Editing an antibody Fv against the acetolactate synthase small subunit

Target, the acetolactate synthase small subunit from Gammaproteobacteria: MRRILSVLLENESGALSRVIGLFSQRGYNIESLTVAPTDDPTLSRMTIQTVGDEKVLEQIEKQLHKLVDVLRVSELGQGAHVRGKSCW

Starting Fv: VH: QVQLQQSGAELARPGASVKLSCKASGYDTDDDSIQWLKQRPGQGLEWIGAINLDIGNSKFTQKFKDKATLTADKSSTTAYMQLSSLASEDSAVYYCARDDYDPDFRTYWGQGTTLTVSS VL: QAVVTQESALTTSPGETVTLTCRSSTGFGAENQDPNWVQEKPDHLFTGLIGGSRNRYPGVPARFSGSLIGDKAALIITGAQTEDEAIYFCALVTINGVVFGGGTKLTVL

A model of the two together, with the target as the first chain:
Amino acid sequence: MRRILSVLLENESGALSRVIGLFSQRGYNIESLTVAPTDDPTLSRMTIQTVGDEKVLEQIEKQLHKLVDVLRVSELGQGAHVRGKSCW
Amino acid sequence: QVQLQQSGAELARPGASVKLSCKASGYDTDDDSIQWLKQRPGQGLEWIGAINLDIGNSKFTQKFKDKATLTADKSSTTAYMQLSSLASEDSAVYYCARDDYDPDFRTYWGQGTTLTVSS
Amino acid sequence: QAVVTQESALTTSPGETVTLTCRSSTGFGAENQDPNWVQEKPDHLFTGLIGGSRNRYPGVPARFSGSLIGDKAALIITGAQTEDEAIYFCALVTINGVVFGGGTKLTVL
């Protein structure tokens, strides 16, 4: 199942490389990856299109948050659950 | 303290298959990946692919997509690589490697398994 | 597919600064990331040195540093020591895996 992650990260040397390495060296799929500026020039937003179920995506989010440059990870479209379930 | 123990040397004939193993020990973690590399004399290192021990997903360099198959047993923390349709160019030392979860991606290497393909 | 090129051999002396270089046929940039550096010592002892361009791994001596110089990546050993005699691989991490250079044999005499 195709999933889309939005990753907010600091513009530090090697930050992009560490995210890419996390995926390629752990067997995660990257179908596409784009990086765009944010309003804050020290921050970038990376959009990653990947394939996996909920367990795969949870693992990817957990691993991304271990990276020092990563400030926030969210799945695009995740907000739809708020109406039907508890919001945490 | 991660230790990677690889299986012993293999001798195979052209056209055969071989299954190499890599057991992780000495580290109580949710570590979920093992990488595989090839080193031929005078050829340096080639990255083959990686497998996630927890979910079983694998990824390969284009060169190895039809040569290697990666599997894993999470309960024994053992990864396996099967090489098929063996040829002389498959003779090499094969390494497994594992990254730690810290931000610096510290990599631990196995001792290597020598594969000899002889006609 | 990227091709990673390194010097085949370099010789230095204890106390000197030596620079090992790495060049990628596809360059370095957003999708072609700064390389990692890996040391191979005798008996197939592989040690990661530098990750994500300039980040030394834990336990790696401070004399090792990584940088980008023009269109090359560099591993700089400031004050080389005899135990630094080894083969040094440049490894380019890509979305499709890792590409290694041929390795540079460093001799310290």

The site covers a target helix and loop from Leu16 to Ile30, a strand at Leu33, and a second helix and loop from Lys55 to Val68. Binder residues carry H: (heavy) or L: (light) and are numbered sequentially along each chain; target residues have no prefix. All structures and binding effects here are computed, not measured, and may be mistaken.

The first mutant is L:S53G, at a CDR-L2 serine that hydrogen-bonds to Ser13. The predicted binding verdict is steady, and the starting Fv remains the working design. Glycine keeps no lasting contact, which suggests that this bond contributes little.

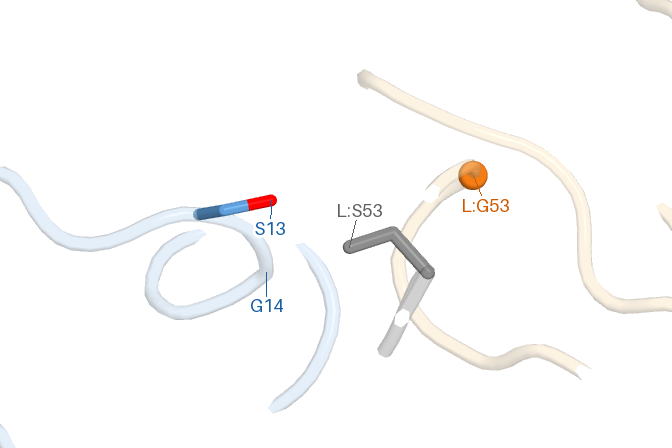
L:S53G beside Ser13 and Gly14, with the old side chain gray, the new one orange and target residues blue. Here and below, any dashes link polar atoms that lie close in one sampled model; the text counts only contacts that most of the models share.

H:I55L and H:F105L replace a CDR-H2 isoleucine resting on Tyr28 and Val56 and a CDR-H3 phenylalanine against Arg18 and Leu67. Compared with the working design, modelled binding is about equivalent, and neither edit is kept. H:Leu55 lies along Lys55, Val56 and Gln59, while H:Leu105 loses touch. New CDR-H1 contacts with Gln59 and Arg26 may compensate.

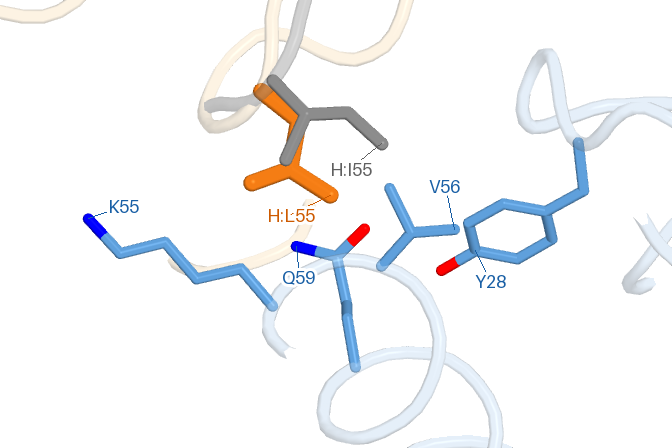
H:I55L with Tyr28, Lys55, Val56 and Gln59.

H:N52D changes a CDR-H2 asparagine that only grazes Arg26, Tyr28 and Gln59. Predicted binding goes up, and this becomes the working design. H:Asp52 sits against Tyr28 and Gln59 and hydrogen-bonds to both, although H:Asp54 gives up its bond to Gln59. H:Asp31 also gains a backbone bond to Arg26 and a salt bridge to Lys66. A carboxylate probably suits this cluster of hydrogen-bond donors, adding charge near Arg26 without adding bulk.

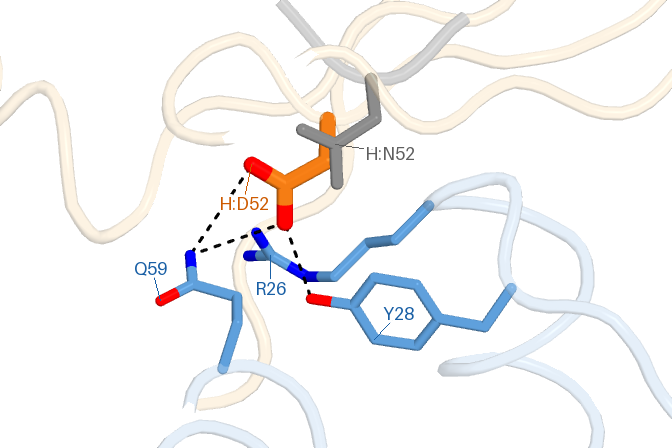
H:N52D with Arg26, Tyr28 and Gln59.

H:D52I replaces that aspartate, the partner of Tyr28 and Gln59. The prediction is a loss in affinity, so aspartate stays. Isoleucine leans on Gly27 and Tyr28, but its side chain cannot hydrogen-bond, which supports the idea that this position needs polar contacts.

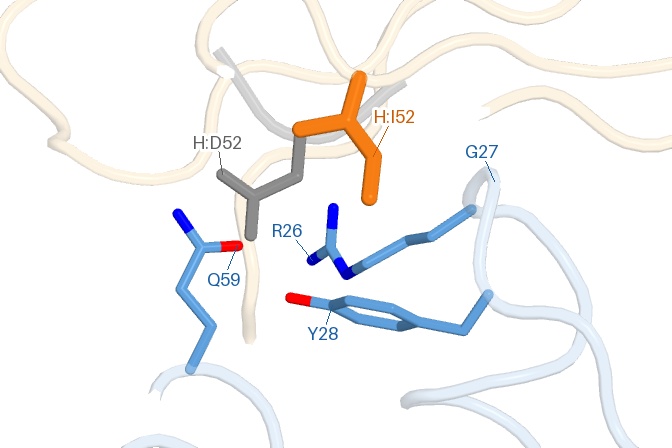
H:D52I with Arg26, Gly27, Tyr28 and Gln59.

The next mutant combines H:S33R, H:D99E and L:R54L. H:Ser33 in CDR-H1 rests on Arg26, while H:Asp99 in CDR-H3 brushes Gln25 and L:Arg54 in CDR-L2 brushes Ser13. The computed verdict is greatly worsened binding, and the edits are dropped. No reliable pose emerges. Longer side chains may crowd Gln25 and Arg26, but no single edit can be blamed.

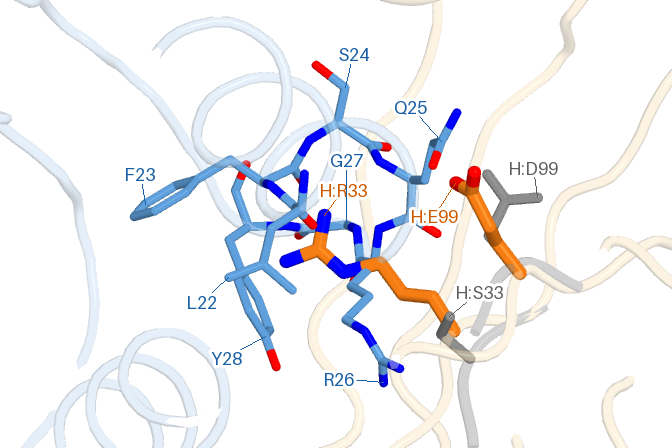
H:S33R and H:D99E laid onto the earlier design's pose, with Leu22 through Tyr28.

H:Y101R, L:R54Y and L:V98L come together. H:Tyr101 in CDR-H3 touches Gly21 and hydrogen-bonds to Gln25; L:Arg54 and L:Val98 only skim Ser13 and Gln25, respectively. Modelled binding is judged about equal to that of the working design, which stands. H:Arg101 makes only glancing contacts, while L:Leu98 settles against Gln25, so a loss and a gain may cancel.

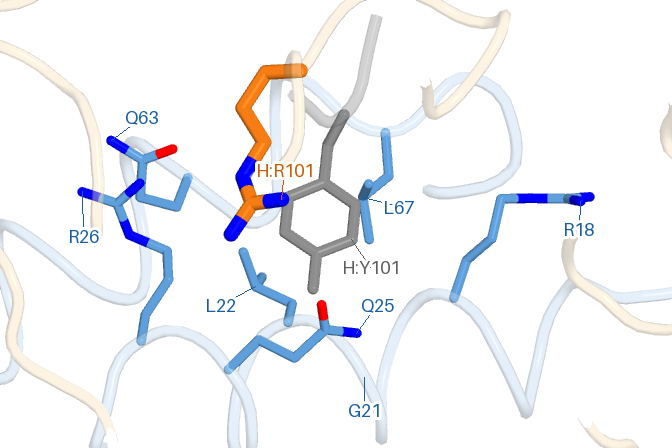
H:Y101R with Gly21, Leu22, Gln25, Arg26 and Gln63.

L:I95V shortens a CDR-L3 side chain lying on Ile20 and Ile30. Predicted binding stays put, and isoleucine is retained. Valine keeps only the Ile30 contact, so the extra reach to Ile20 seems dispensable.

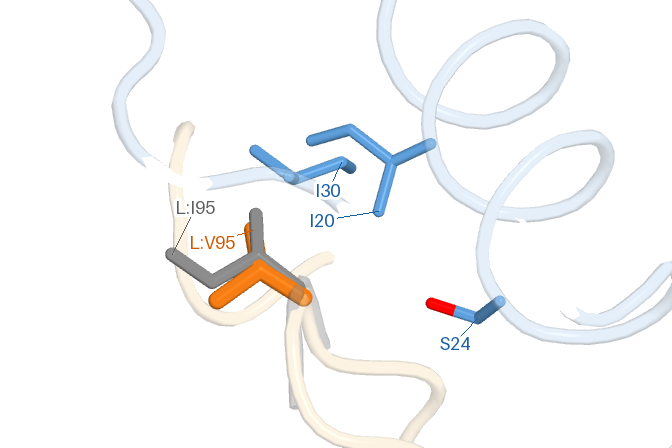
L:I95V with Ile20, Ser24 and Ile30.

Another mutant carries H:D31L, H:N57D and L:G97T. H:Asp31 bonds to Arg26 and pairs with Lys66, H:Asn57 in CDR-H2 grazes Arg26, Gly27 and Val56, and L:Gly97 just reaches Ser24. A loss in affinity is predicted, and none is kept. H:Leu31 has no stable contact, the other two remain marginal, and the pose shifts. Losing the H:Asp31 interactions is a plausible cause, although H:Asp32 picks up salt bridges to Arg26 and Lys66 and the edits are not separated.

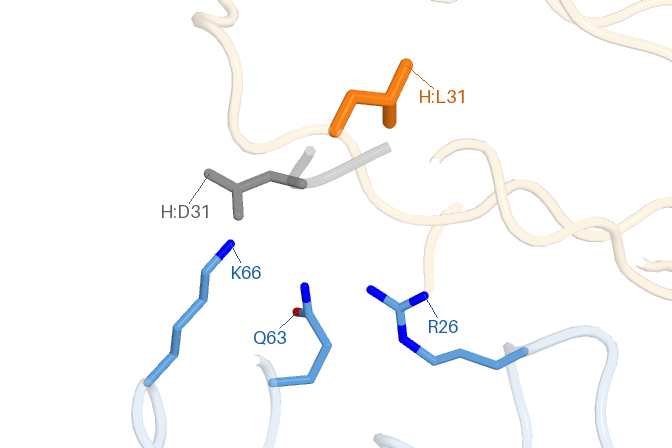
H:D31L with Arg26, Gln63 and Lys66.

H:Y101Q and L:R54I again replace the tyrosine on Gly21 and Gln25 and the arginine near Ser13. The verdict on computed binding is steady, leaving the working design unchanged. H:Gln101 rests on Leu22, and L:Ile54 hardly meets Ser13. Both positions appear tolerant in this background.

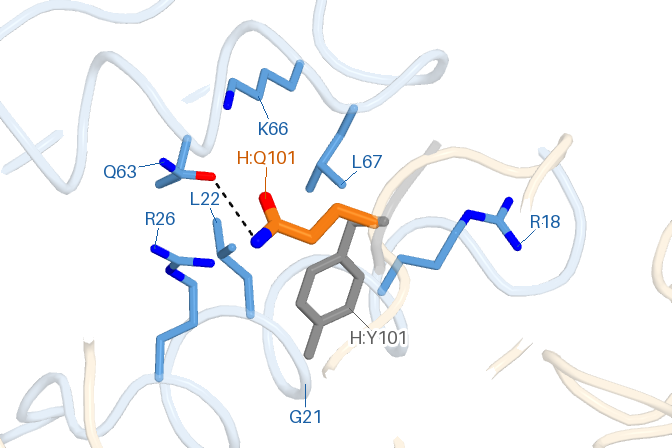
H:Y101Q with Arg18, Gly21, Leu22 and Leu67.

H:A50I enlarges a CDR-H2 alanine that sits against Gln25. Against the working design, predicted binding is far worse, and alanine stays. The mutant cannot be placed on the target with confidence, possibly because a branched side chain has no room here.

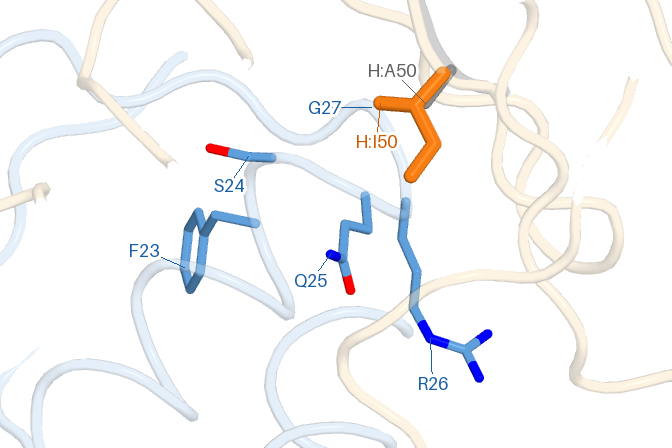
H:A50I laid onto the earlier design's pose, with Phe23 through Gly27.

H:A50S, H:N57G and L:V93L alter the same alanine on Gln25, the asparagine near Gly27 and a CDR-L3 valine on Ile20. Modelled binding goes down, and the set is discarded. H:Ser50 hydrogen-bonds to the Gln25 backbone, while H:Gly57 and L:Leu93 touch the target only lightly. H:Asp52 loses its bonds to Tyr28 and Gln59, which may outweigh the new contacts.

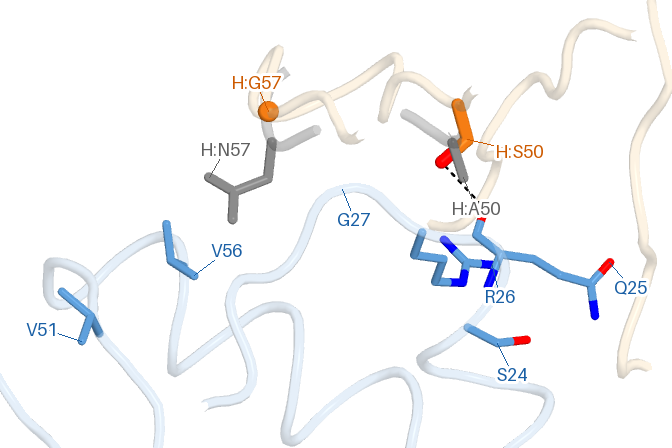
H:A50S and H:N57G with Ser24 through Gly27 and Val56.

H:A50S alone isolates the change against Gln25. The prediction is a large loss in affinity, so alanine again stays. Serine keeps the packing and adds bonds to the Ser24 and Gln25 backbone, while L:Val93 leaves Ile20. These contacts do not explain so large a drop. Burying a hydroxyl may cost more than its bonds return, and together with the isoleucine result this suggests a space for something small and nonpolar.

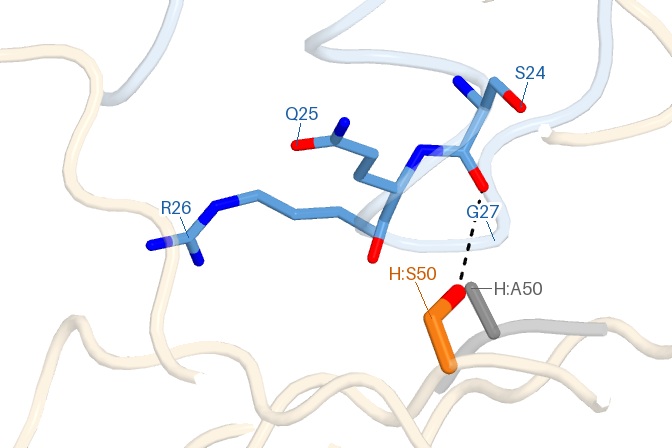
H:A50S with Ser24, Gln25, Arg26 and Gly27.

H:S33G and L:D34F change the serine on Arg26 and a CDR-L1 aspartate that skims Gly14 and Ser17. The predicted verdict is improved binding, and both enter the working design. L:Phe34 lies against Ser17 and Ile20, and H:Gly33 only brushes Gln25 and Arg26. The pose shifts, with H:Asp54 bonding to Gln59 and forming a salt bridge to Lys62. The ring probably covers nonpolar surface better than aspartate, and glycine may permit the shift, but their shares are unknown.

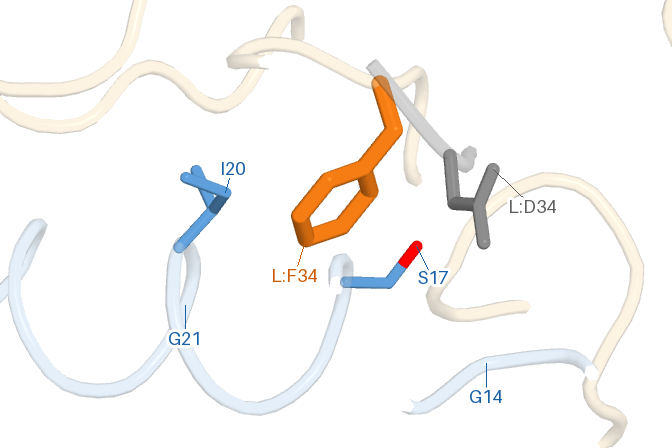
L:D34F with Gly14, Ser17, Ile20 and Gly21.

H:N57Q and H:S58T alter CDR-H2 neighbors, the asparagine now resting on Gly27 and the serine just grazing it. Computed binding is about equivalent to the working design's, and neither is adopted. H:Gln57 adds a bond to the Gly27 backbone, perhaps offset by packing lost elsewhere on Arg26 and Leu33.

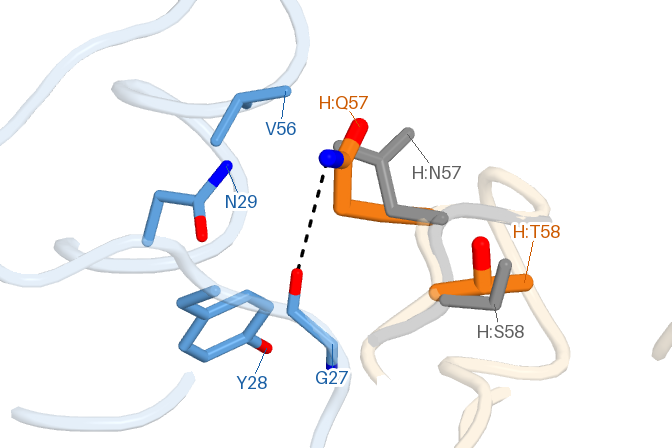
H:N57Q and H:S58T with Gly27, Tyr28, Asn29 and Val56.

H:N57Q is then paired with L:V93I, changing the asparagine on Gly27 and a valine now loosely touching Ile20, Gly21 and Ser24. Expected binding stays put, as does the working design. H:Gln57 reaches Val56 and L:Ile93 meets Ile20, but contacts with Arg18 and Arg26 lapse elsewhere, apparently an even trade.

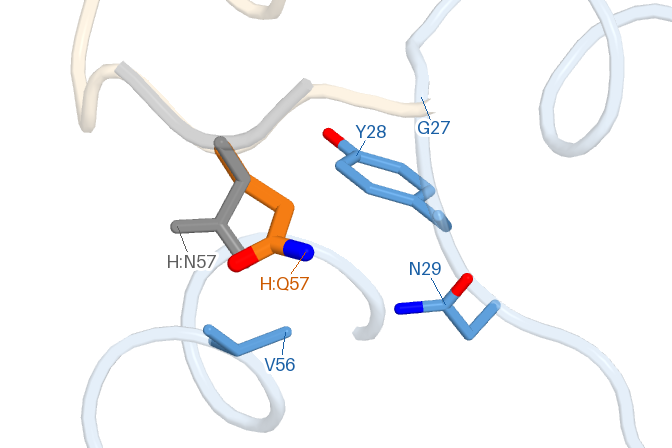
H:N57Q with Gly27, Tyr28, Asn29 and Val56.

H:N57Q also appears with H:D99G and H:D100V in CDR-H3. H:Asn57 rests on Gly27, H:Asp99 makes a backbone hydrogen bond to Gln25, and H:Asp100 has no lasting contact. A gain in affinity is predicted, and all three are kept. H:Gln57 spans Gly27 and Val56, H:Gly99 retains the backbone bond, and H:Val100 still has no partner. Further along the loop, H:Tyr101 leaves Gly21 and Leu22 to bond with the Val68 backbone, H:Asp104 pairs with Arg18, and H:Phe105 meets Gly21. Since the other H:N57Q mutants are neutral, replacing the aspartates may help by letting CDR-H3 rearrange, though no edit is isolated.

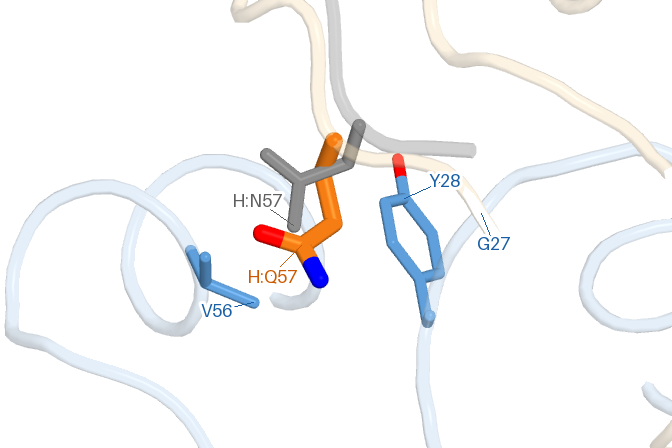
H:N57Q with Gly27, Tyr28 and Val56.

The best design overall carries H:S33G, H:N52D, H:N57Q, H:D99G, H:D100V and L:D34F. It is predicted to bind far better than the starting Fv, with a confidently modelled interface.

Final Fv: VH: QVQLQQSGAELARPGASVKLSCKASGYDTDDDGIQWLKQRPGQGLEWIGAIDLDIGQSKFTQKFKDKATLTADKSSTTAYMQLSSLASEDSAVYYCARGVYDPDFRTYWGQGTTLTVSS VL: QAVVTQESALTTSPGETVTLTCRSSTGFGAENQFPNWVQEKPDHLFTGLIGGSRNRYPGVPARFSGSLIGDKAALIITGAQTEDEAIYFCALVTINGVVFGGGTKLTVL

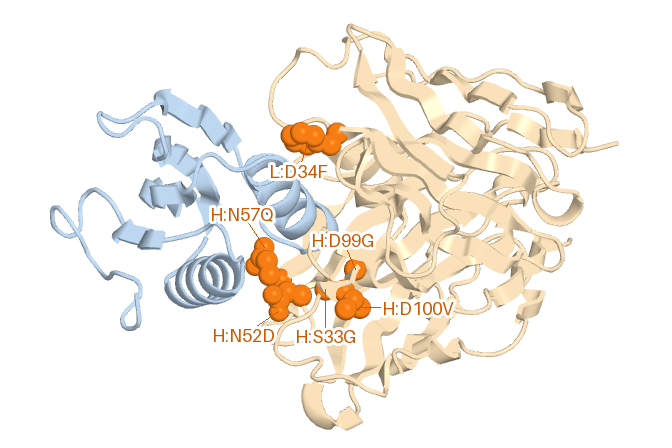
The final complex, with the target pale blue, the binder pale orange and side chains that differ from the start as orange spheres.

The predictions favor acidic side chains facing the target's basic and polar patch: H:Asp52 at Arg26, Tyr28 and Gln59, supported by H:Asp54 at Lys62 and H:Asp31 at Lys62 and Lys66. Beside Gln25 and Arg26 they favor small residues, most clearly H:Ala50, with H:Gly33 and H:Gly99 supported only in combinations. Around Ile20 they favor nonpolar cover, supplied by L:Phe34, L:Val93 and L:Ile95, while CDR-H3 meets Arg18 and Leu67 with an aspartate and aromatic rings. CDR-L2 edits appear to offer little. The changes they disfavor are bulk or a hydroxyl at H:50, a hydrophobic replacement for H:Asp52 and, less certainly, removing H:Asp31 or placing long charged side chains at H:33 and H:99.